The target is an actinomycete protein with a LuxR-type helix-turn-helix domain, a fold commonly used to bind DNA. The binder is a nanobody, numbered sequentially along its chain.

Target sequence: MLSGEAGLSPKIQSRLLERFTEPVRPVPQPSEEAPDGLTARELEVLRRVAEGQSNPEIAGMLHVSTATVKTHINNLFAKAGLRDRAQAIHYAYRHGLAQPPGRPIT

Starting nanobody: QVQLQESGGGLVQAGGSLRLSCVASGRISSDDNMVWFRQAPGKERKFVAAITSGGTHYAESVKGRFTISRDNAKNTVHLQMNSLKPEDTAVYYCHSQNWDYGYGYWGKGTQVTVSS

Predicted complex (target, then binder):
């Protein structure tokens, strides 16, 4: 059983590992490019929104104010064209920025 | 119940300029995000520029060439597009949203075609 992953991101990650594992893989990175020009901080906030964290929870985890979190959400929602959290969750899953449990593999 | 209508699209030669306008039929709060997106044939709709409470934001491919502005007195948002390239050819959509209240509206789009 291999414990190594395919190095970088083989989309395969979910993929070649096929072999198991599962795996743990690096934080999903559309590392070649952020969709819609989201900044690194905006991506982090988006991932946490997709995990179901509230604004205060995100603020605590990132050591910023809730006003700052709202600013990040405001900017990323504008850039990604999202009007609410449900759309943000869907966007994150479609772009590989978060992994929902139980989603179909193909 | 806001309706958005874009205008100002058309055919222009590479290197030229166009100014798009987006007029809202209802009141747009100064707190609403105003955004321009574009969609080239066969491609996904992509972000172009936004005005939010955090300021103005631009896609990397248009920085320095495009300028978004808003005229609250006329319920209008503009996109000044300079130094146009054939790659800018797309339908441009105006989008208004406020995530705190969970609403968003899309216009019907205006075609921009940049010929070489």

The site comprises a helical stretch of the target from Lys70 to Ala80 and the following loop, Gly81 to Asp84, together with Asp36 and Asn55. In the starting design, the nanobody's CDR2 forms hydrogen bonds with target Asn74 and Asn75, while CDR1 and framework residues cover the end of the helix. CDR3 reaches from target Lys70 to Leu82.

All structures and binding effects described here come from calculation rather than experiment. Each trial makes a replacement in the best nanobody so far, called the template, and is compared with it.

## Trial 1

Replacing Gln97 in CDR3 with Asn is predicted to weaken binding. The glutamine forms hydrogen bonds with the backbone of target Phe77 and Leu82. Asparagine keeps the amide on a shorter side chain, but this variant has no reliable pose, so the fate of those bonds is unknown. The starting design remains the template.

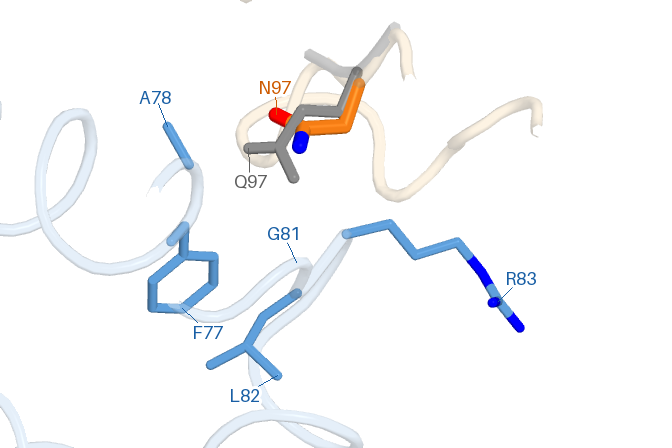
Gln97 to Asn, overlaid on the template's pose near target Phe77 and Leu82, with the old side chain gray, the new one orange and target residues blue. Each close-up shows one of several predicted models, with close polar atoms joined by dashes; the text counts only contacts that most of the models share.

## Trial 2

Gln97 to Leu is predicted to be highly damaging and is dropped. The variant cannot be placed with confidence. Leucine's side chain forms no hydrogen bonds, so it would presumably leave the target backbone at Phe77 and Leu82 without a partner.

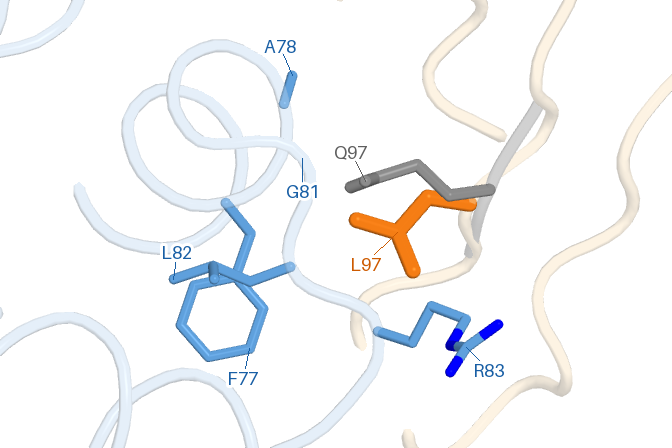
Gln97 to Leu, with target Phe77, Gly81 and Leu82.

## Trial 3

With Gly54 to Ser in CDR2, predicted binding is improved. Glycine only grazes target Thr71 and Asn75, whereas serine forms a hydrogen bond with Asn75. A small hydroxyl probably suits this polar face of the helix, adding a bond with little bulk. Ser54 enters the template.

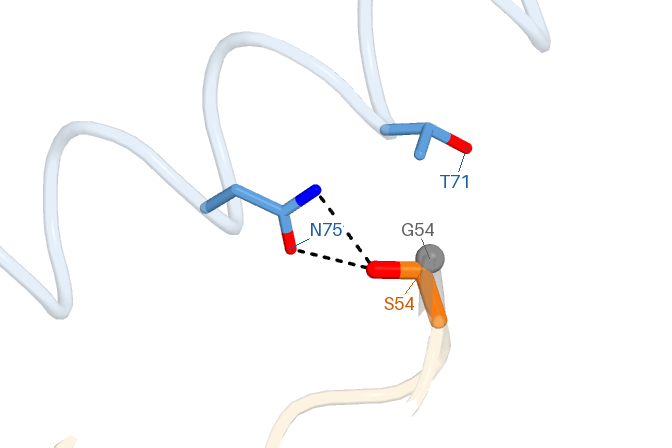
Gly54 to Ser, beside target Thr71 and Asn75.

## Trial 4

Gly104 to Tyr in CDR3 is predicted to weaken binding greatly. The ring rests against target Arg83, which glycine hardly reaches. However, binder Gln97 trades its backbone bond to target Phe77 for one to Ala78, and binder Ser53 loses its bond to target Asn74. The added bulk may shift the interface, and Gly104 is retained.

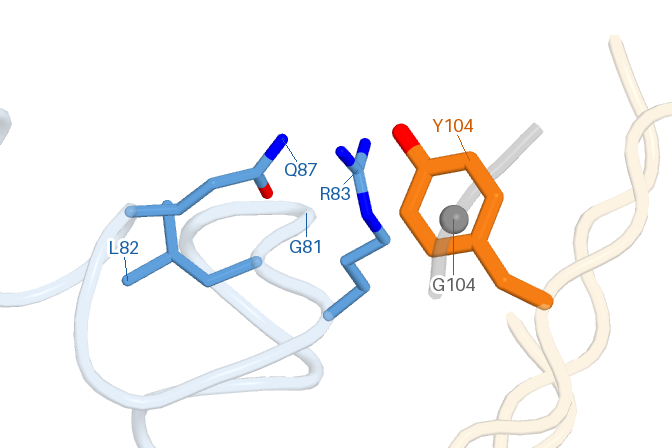
Gly104 to Tyr, near target Leu82 and Arg83.

## Trial 5

Predicted binding is reduced by Gln97 to Gly, so the template stands. The bonds to the backbone of target Phe77 and Leu82 vanish, and glycine makes no lasting contact. Binder Ser53 and Trp99 also lose their bonds to target Asn74. The amide at 97 appears to help anchor CDR3.

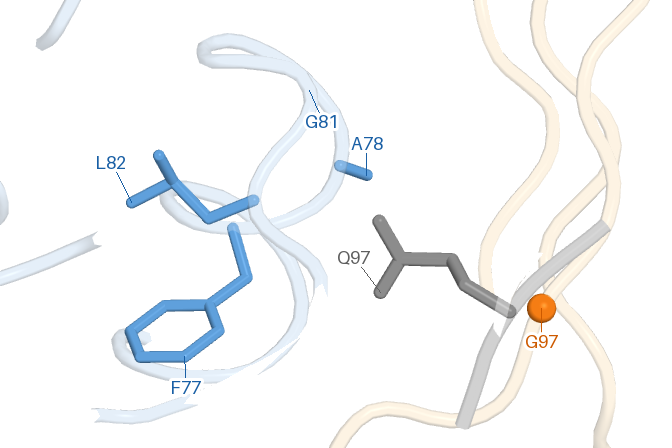
Gln97 to Gly, with target Phe77 and Leu82.

## Trial 6

Asp100 to Gln in CDR3 is predicted to be advantageous. Aspartate forms a salt bridge with target Lys70, while the neutral glutamine has no persistent target contact. The contacts do not explain the gain, although exposed salt bridges often contribute little because water competes for both charges. The template now carries Ser54 and Gln100.

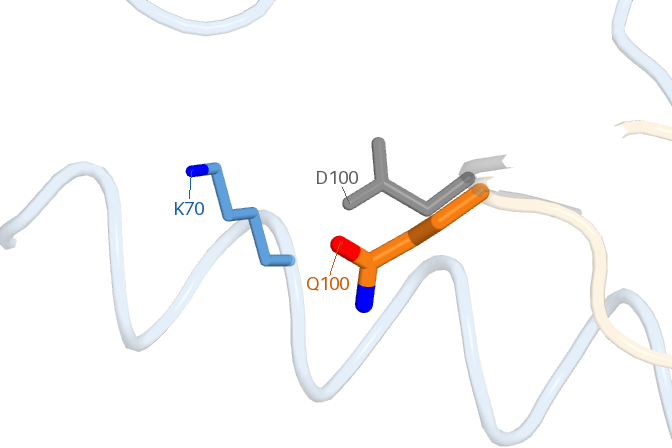
Asp100 to Gln, beside target Lys70.

## Trial 7

Changing Thr52 in CDR2 to Ser is predicted to be severely damaging. Threonine forms a hydrogen bond with target Asn75. Serine retains the hydroxyl, yet no dependable pose emerges. Threonine's methyl group may orient the hydroxyl or support the loop, and Thr52 is kept.

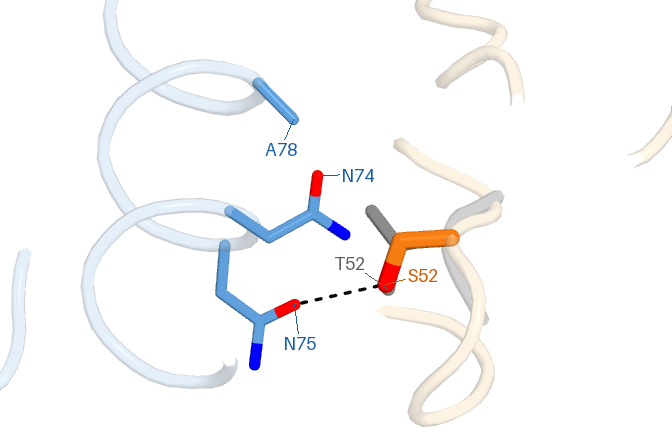
Thr52 to Ser, near target Asn74, Asn75 and Ala78.

## Trial 8

With His57 to Asp in CDR2, predicted binding is sharply reduced. In the template, histidine lies against target Asn75 and Lys79. Aspartate replaces this packing with a salt bridge to Lys79, and binder Ser53 loses its bond to target Asn74. The charge pair apparently cannot compensate for the ring, so His57 stays.

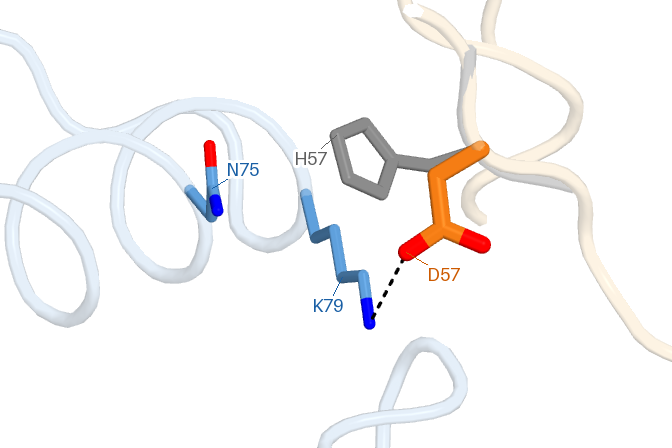
His57 to Asp, with target Asn75 and Lys79.

## Trial 9

Thr52 to Pro is predicted to weaken binding substantially and is discarded. The variant's position on the target is uncertain. Proline lacks the hydroxyl that bonds to target Asn75 and also constrains the backbone. Together with the serine result, this suggests that both threonine's shape and its polarity matter.

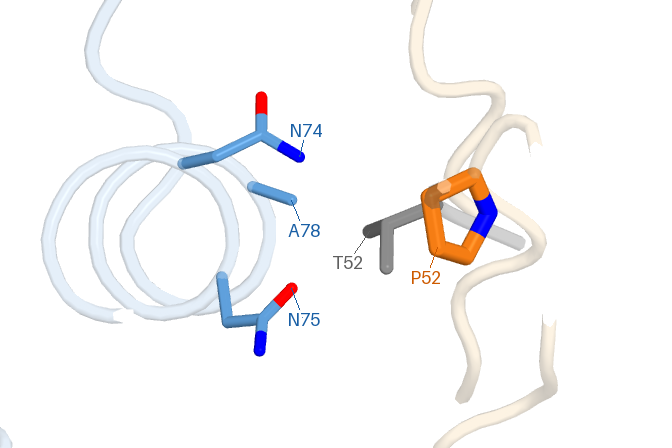
Thr52 to Pro, overlaid on the template's pose near target Asn74 and Asn75.

## Trial 10

Gly102 to Tyr in CDR3 is predicted to be damaging. Glycine only brushes target Arg83, while tyrosine packs against Asp84, and binder Trp99 loses contact with target Lys70. As at position 104, a ring may gain local contact while disturbing the loop. The template keeps Gly102.

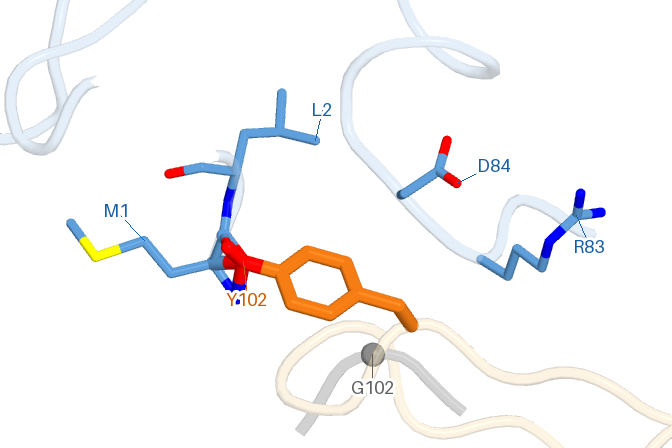
Gly102 to Tyr, near target Arg83 and Asp84.

## Trial 11

Predicted binding is greatly reduced when Gln97 is changed to Phe, and the replacement is set aside. No trustworthy pose is obtained. Like leucine, phenylalanine offers no side-chain hydrogen bond to the backbone of target Phe77 and Leu82, and its ring may also crowd the space.

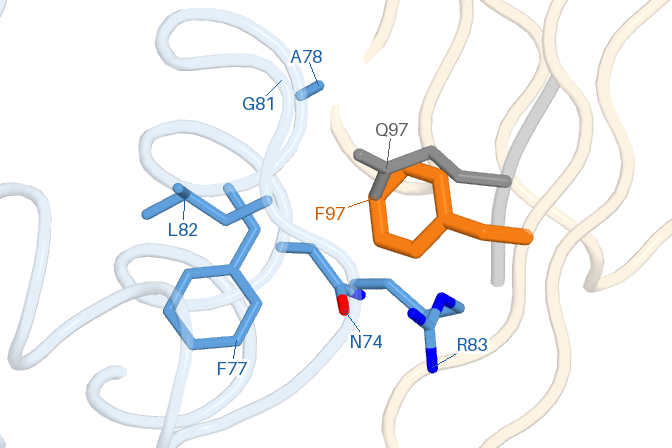
Gln97 to Phe, with target Phe77, Ala78 and Leu82.

## Trial 12

Ser54 to Asn is predicted to be tolerated, with binding essentially unchanged. The hydrogen bond to target Asn75 gives way to packing against Thr71, suggesting that another compact polar residue can serve through a different contact. With no clear gain, Ser54 remains.

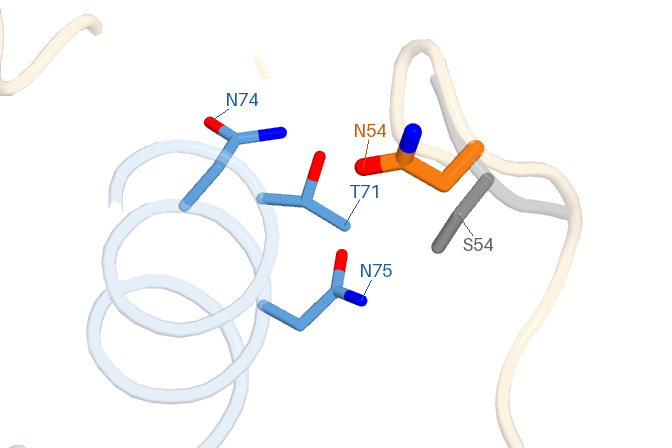
Ser54 to Asn, beside target Thr71 and Asn75.

## Trial 13

Ser54 to Arg is predicted to be strongly damaging and is not kept. The template's serine bonds to target Asn75, whereas the arginine variant has no credible pose. A long, charged side chain may be hard to accommodate so near the helix.

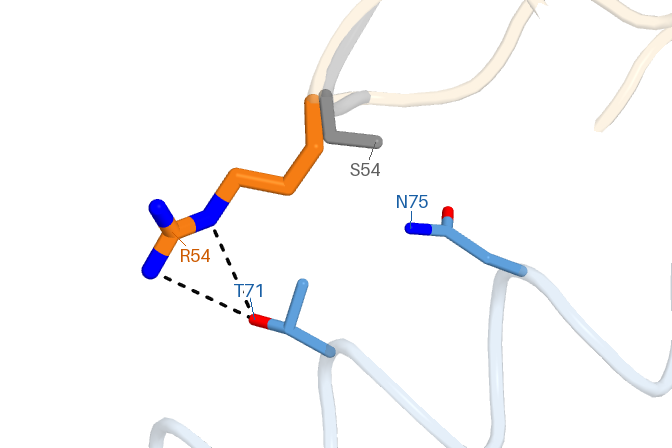
Ser54 to Arg, with target Thr71 and Asn75.

## Trial 14

Replacing His57 with Arg is predicted to weaken binding markedly. Arginine still touches target Lys79, but loses the packing against Asn75 and brings a positive charge close to the lysine's own. Repulsion may contribute, but since aspartate also fares badly, loss of the ring's fit is the likelier shared cause. His57 is retained.

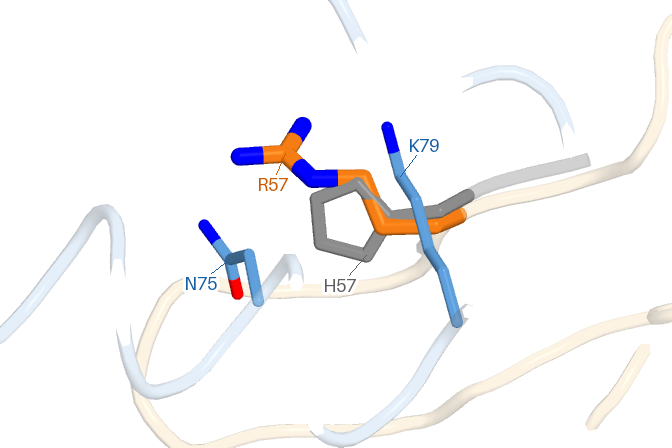
His57 to Arg, beside target Asn75 and Lys79.

## Trial 15

With Ser54 to Leu, predicted binding is much reduced, and the template is unaltered. The pose is unresolved. Leucine is close to asparagine in size but cannot replace serine's bond to target Asn75, so this spot probably disfavors a hydrophobic side chain.

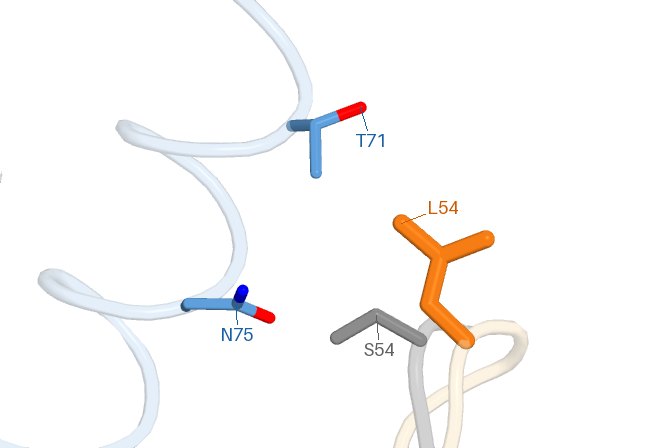
Ser54 to Leu, near target Thr71 and Asn75.

## Trial 16

His95 to Gln, at the base of CDR3, is predicted to be very damaging. Both residues make only marginal contact with target Gly81, although binder Ser53 loses its bond to target Asn74 in the variant. The local contacts do not explain so large an effect, and histidine may instead support the loop. His95 stays.

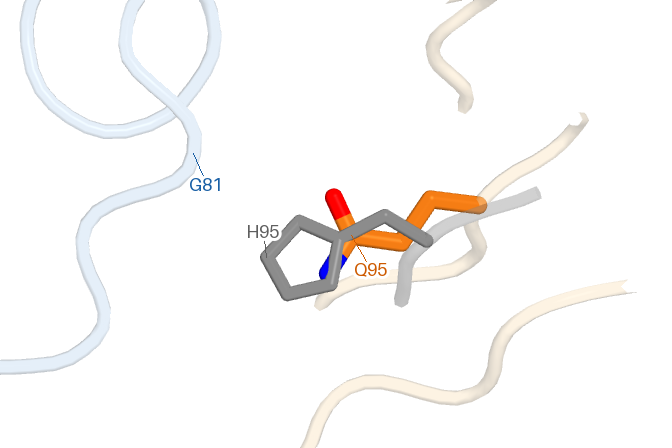
His95 to Gln, beside target Gly81.

## Trial 17

Gln97 to Asn, now made alongside Ser54 and Gln100, is predicted to strengthen binding and is carried forward. Asparagine preserves the bonds to the backbone of target Phe77 and Leu82 and adds packing against Leu82, while binder His95 settles against target Gly81. The shorter amide may let CDR3 sit closer.

Binder Ser53 and Trp99 lose their bonds to target Asn74, so those losses alone are unlikely to explain earlier setbacks. The same replacement reduces predicted binding in trial 1. Its effect thus appears to depend on Ser54, Gln100 or both, which these trials cannot separate.

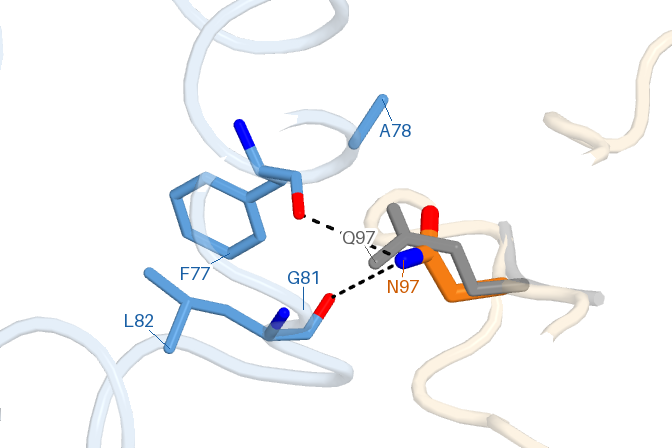
Gln97 to Asn, with the previous binder overlaid on the new pose near target Phe77, Gly81 and Leu82.

## The resulting design

The best design combines Gly54 to Ser, Gln97 to Asn and Asp100 to Gln. Its predicted binding is greatly improved over the start, and its interface is modelled with confidence.

Final nanobody: QVQLQESGGGLVQAGGSLRLSCVASGRISSDDNMVWFRQAPGKERKFVAAITSSGTHYAESVKGRFTISRDNAKNTVHLQMNSLKPEDTAVYYCHSNNWQYGYGYWGKGTQVTVSS

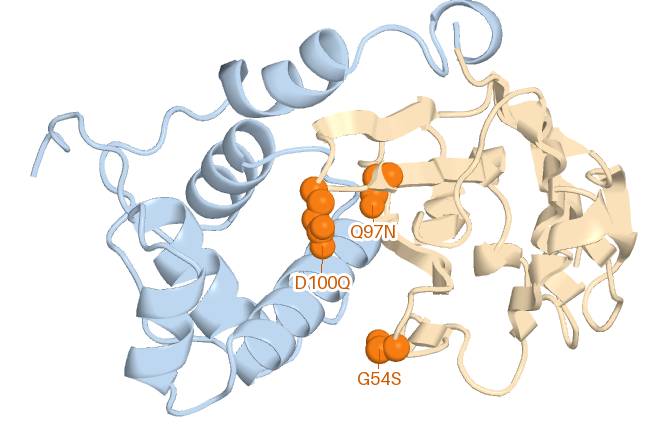
The final complex, with the target pale blue, the binder pale orange and the side chains that differ from the start as orange spheres.

## What the target wants

The predictions favor compact polar side chains facing target Asn75: threonine at binder position 52, and serine or asparagine at 54. They favor histidine at 57, against target Asn75 and Lys79, and at 95, beside target Gly81. Position 97 is best served by an amide that bonds to the backbone of target Phe77 and Leu82, with asparagine preferred once Ser54 and Gln100 are present. At 100, neutral glutamine is favored over aspartate despite the lost salt bridge.

The remaining contacts come from binder residues that are never varied, so their preferences are untested. Trp99 lies against target Ile73, Asn74 and Phe77. Asn33 bonds to target Asn74 and, with Val35, covers Ala78. Phe37 spans target Lys79 to Gly81, and Phe47 meets target Asp36 and Lys79.

The predictions disfavor serine or proline at binder position 52, leucine or arginine at 54, either charge at 57, glutamine at 95, glycine or hydrophobic residues at 97, and tyrosine in place of Gly102 or Gly104. On this surface, a close polar fit appears to count for more than added bulk or charge pairing.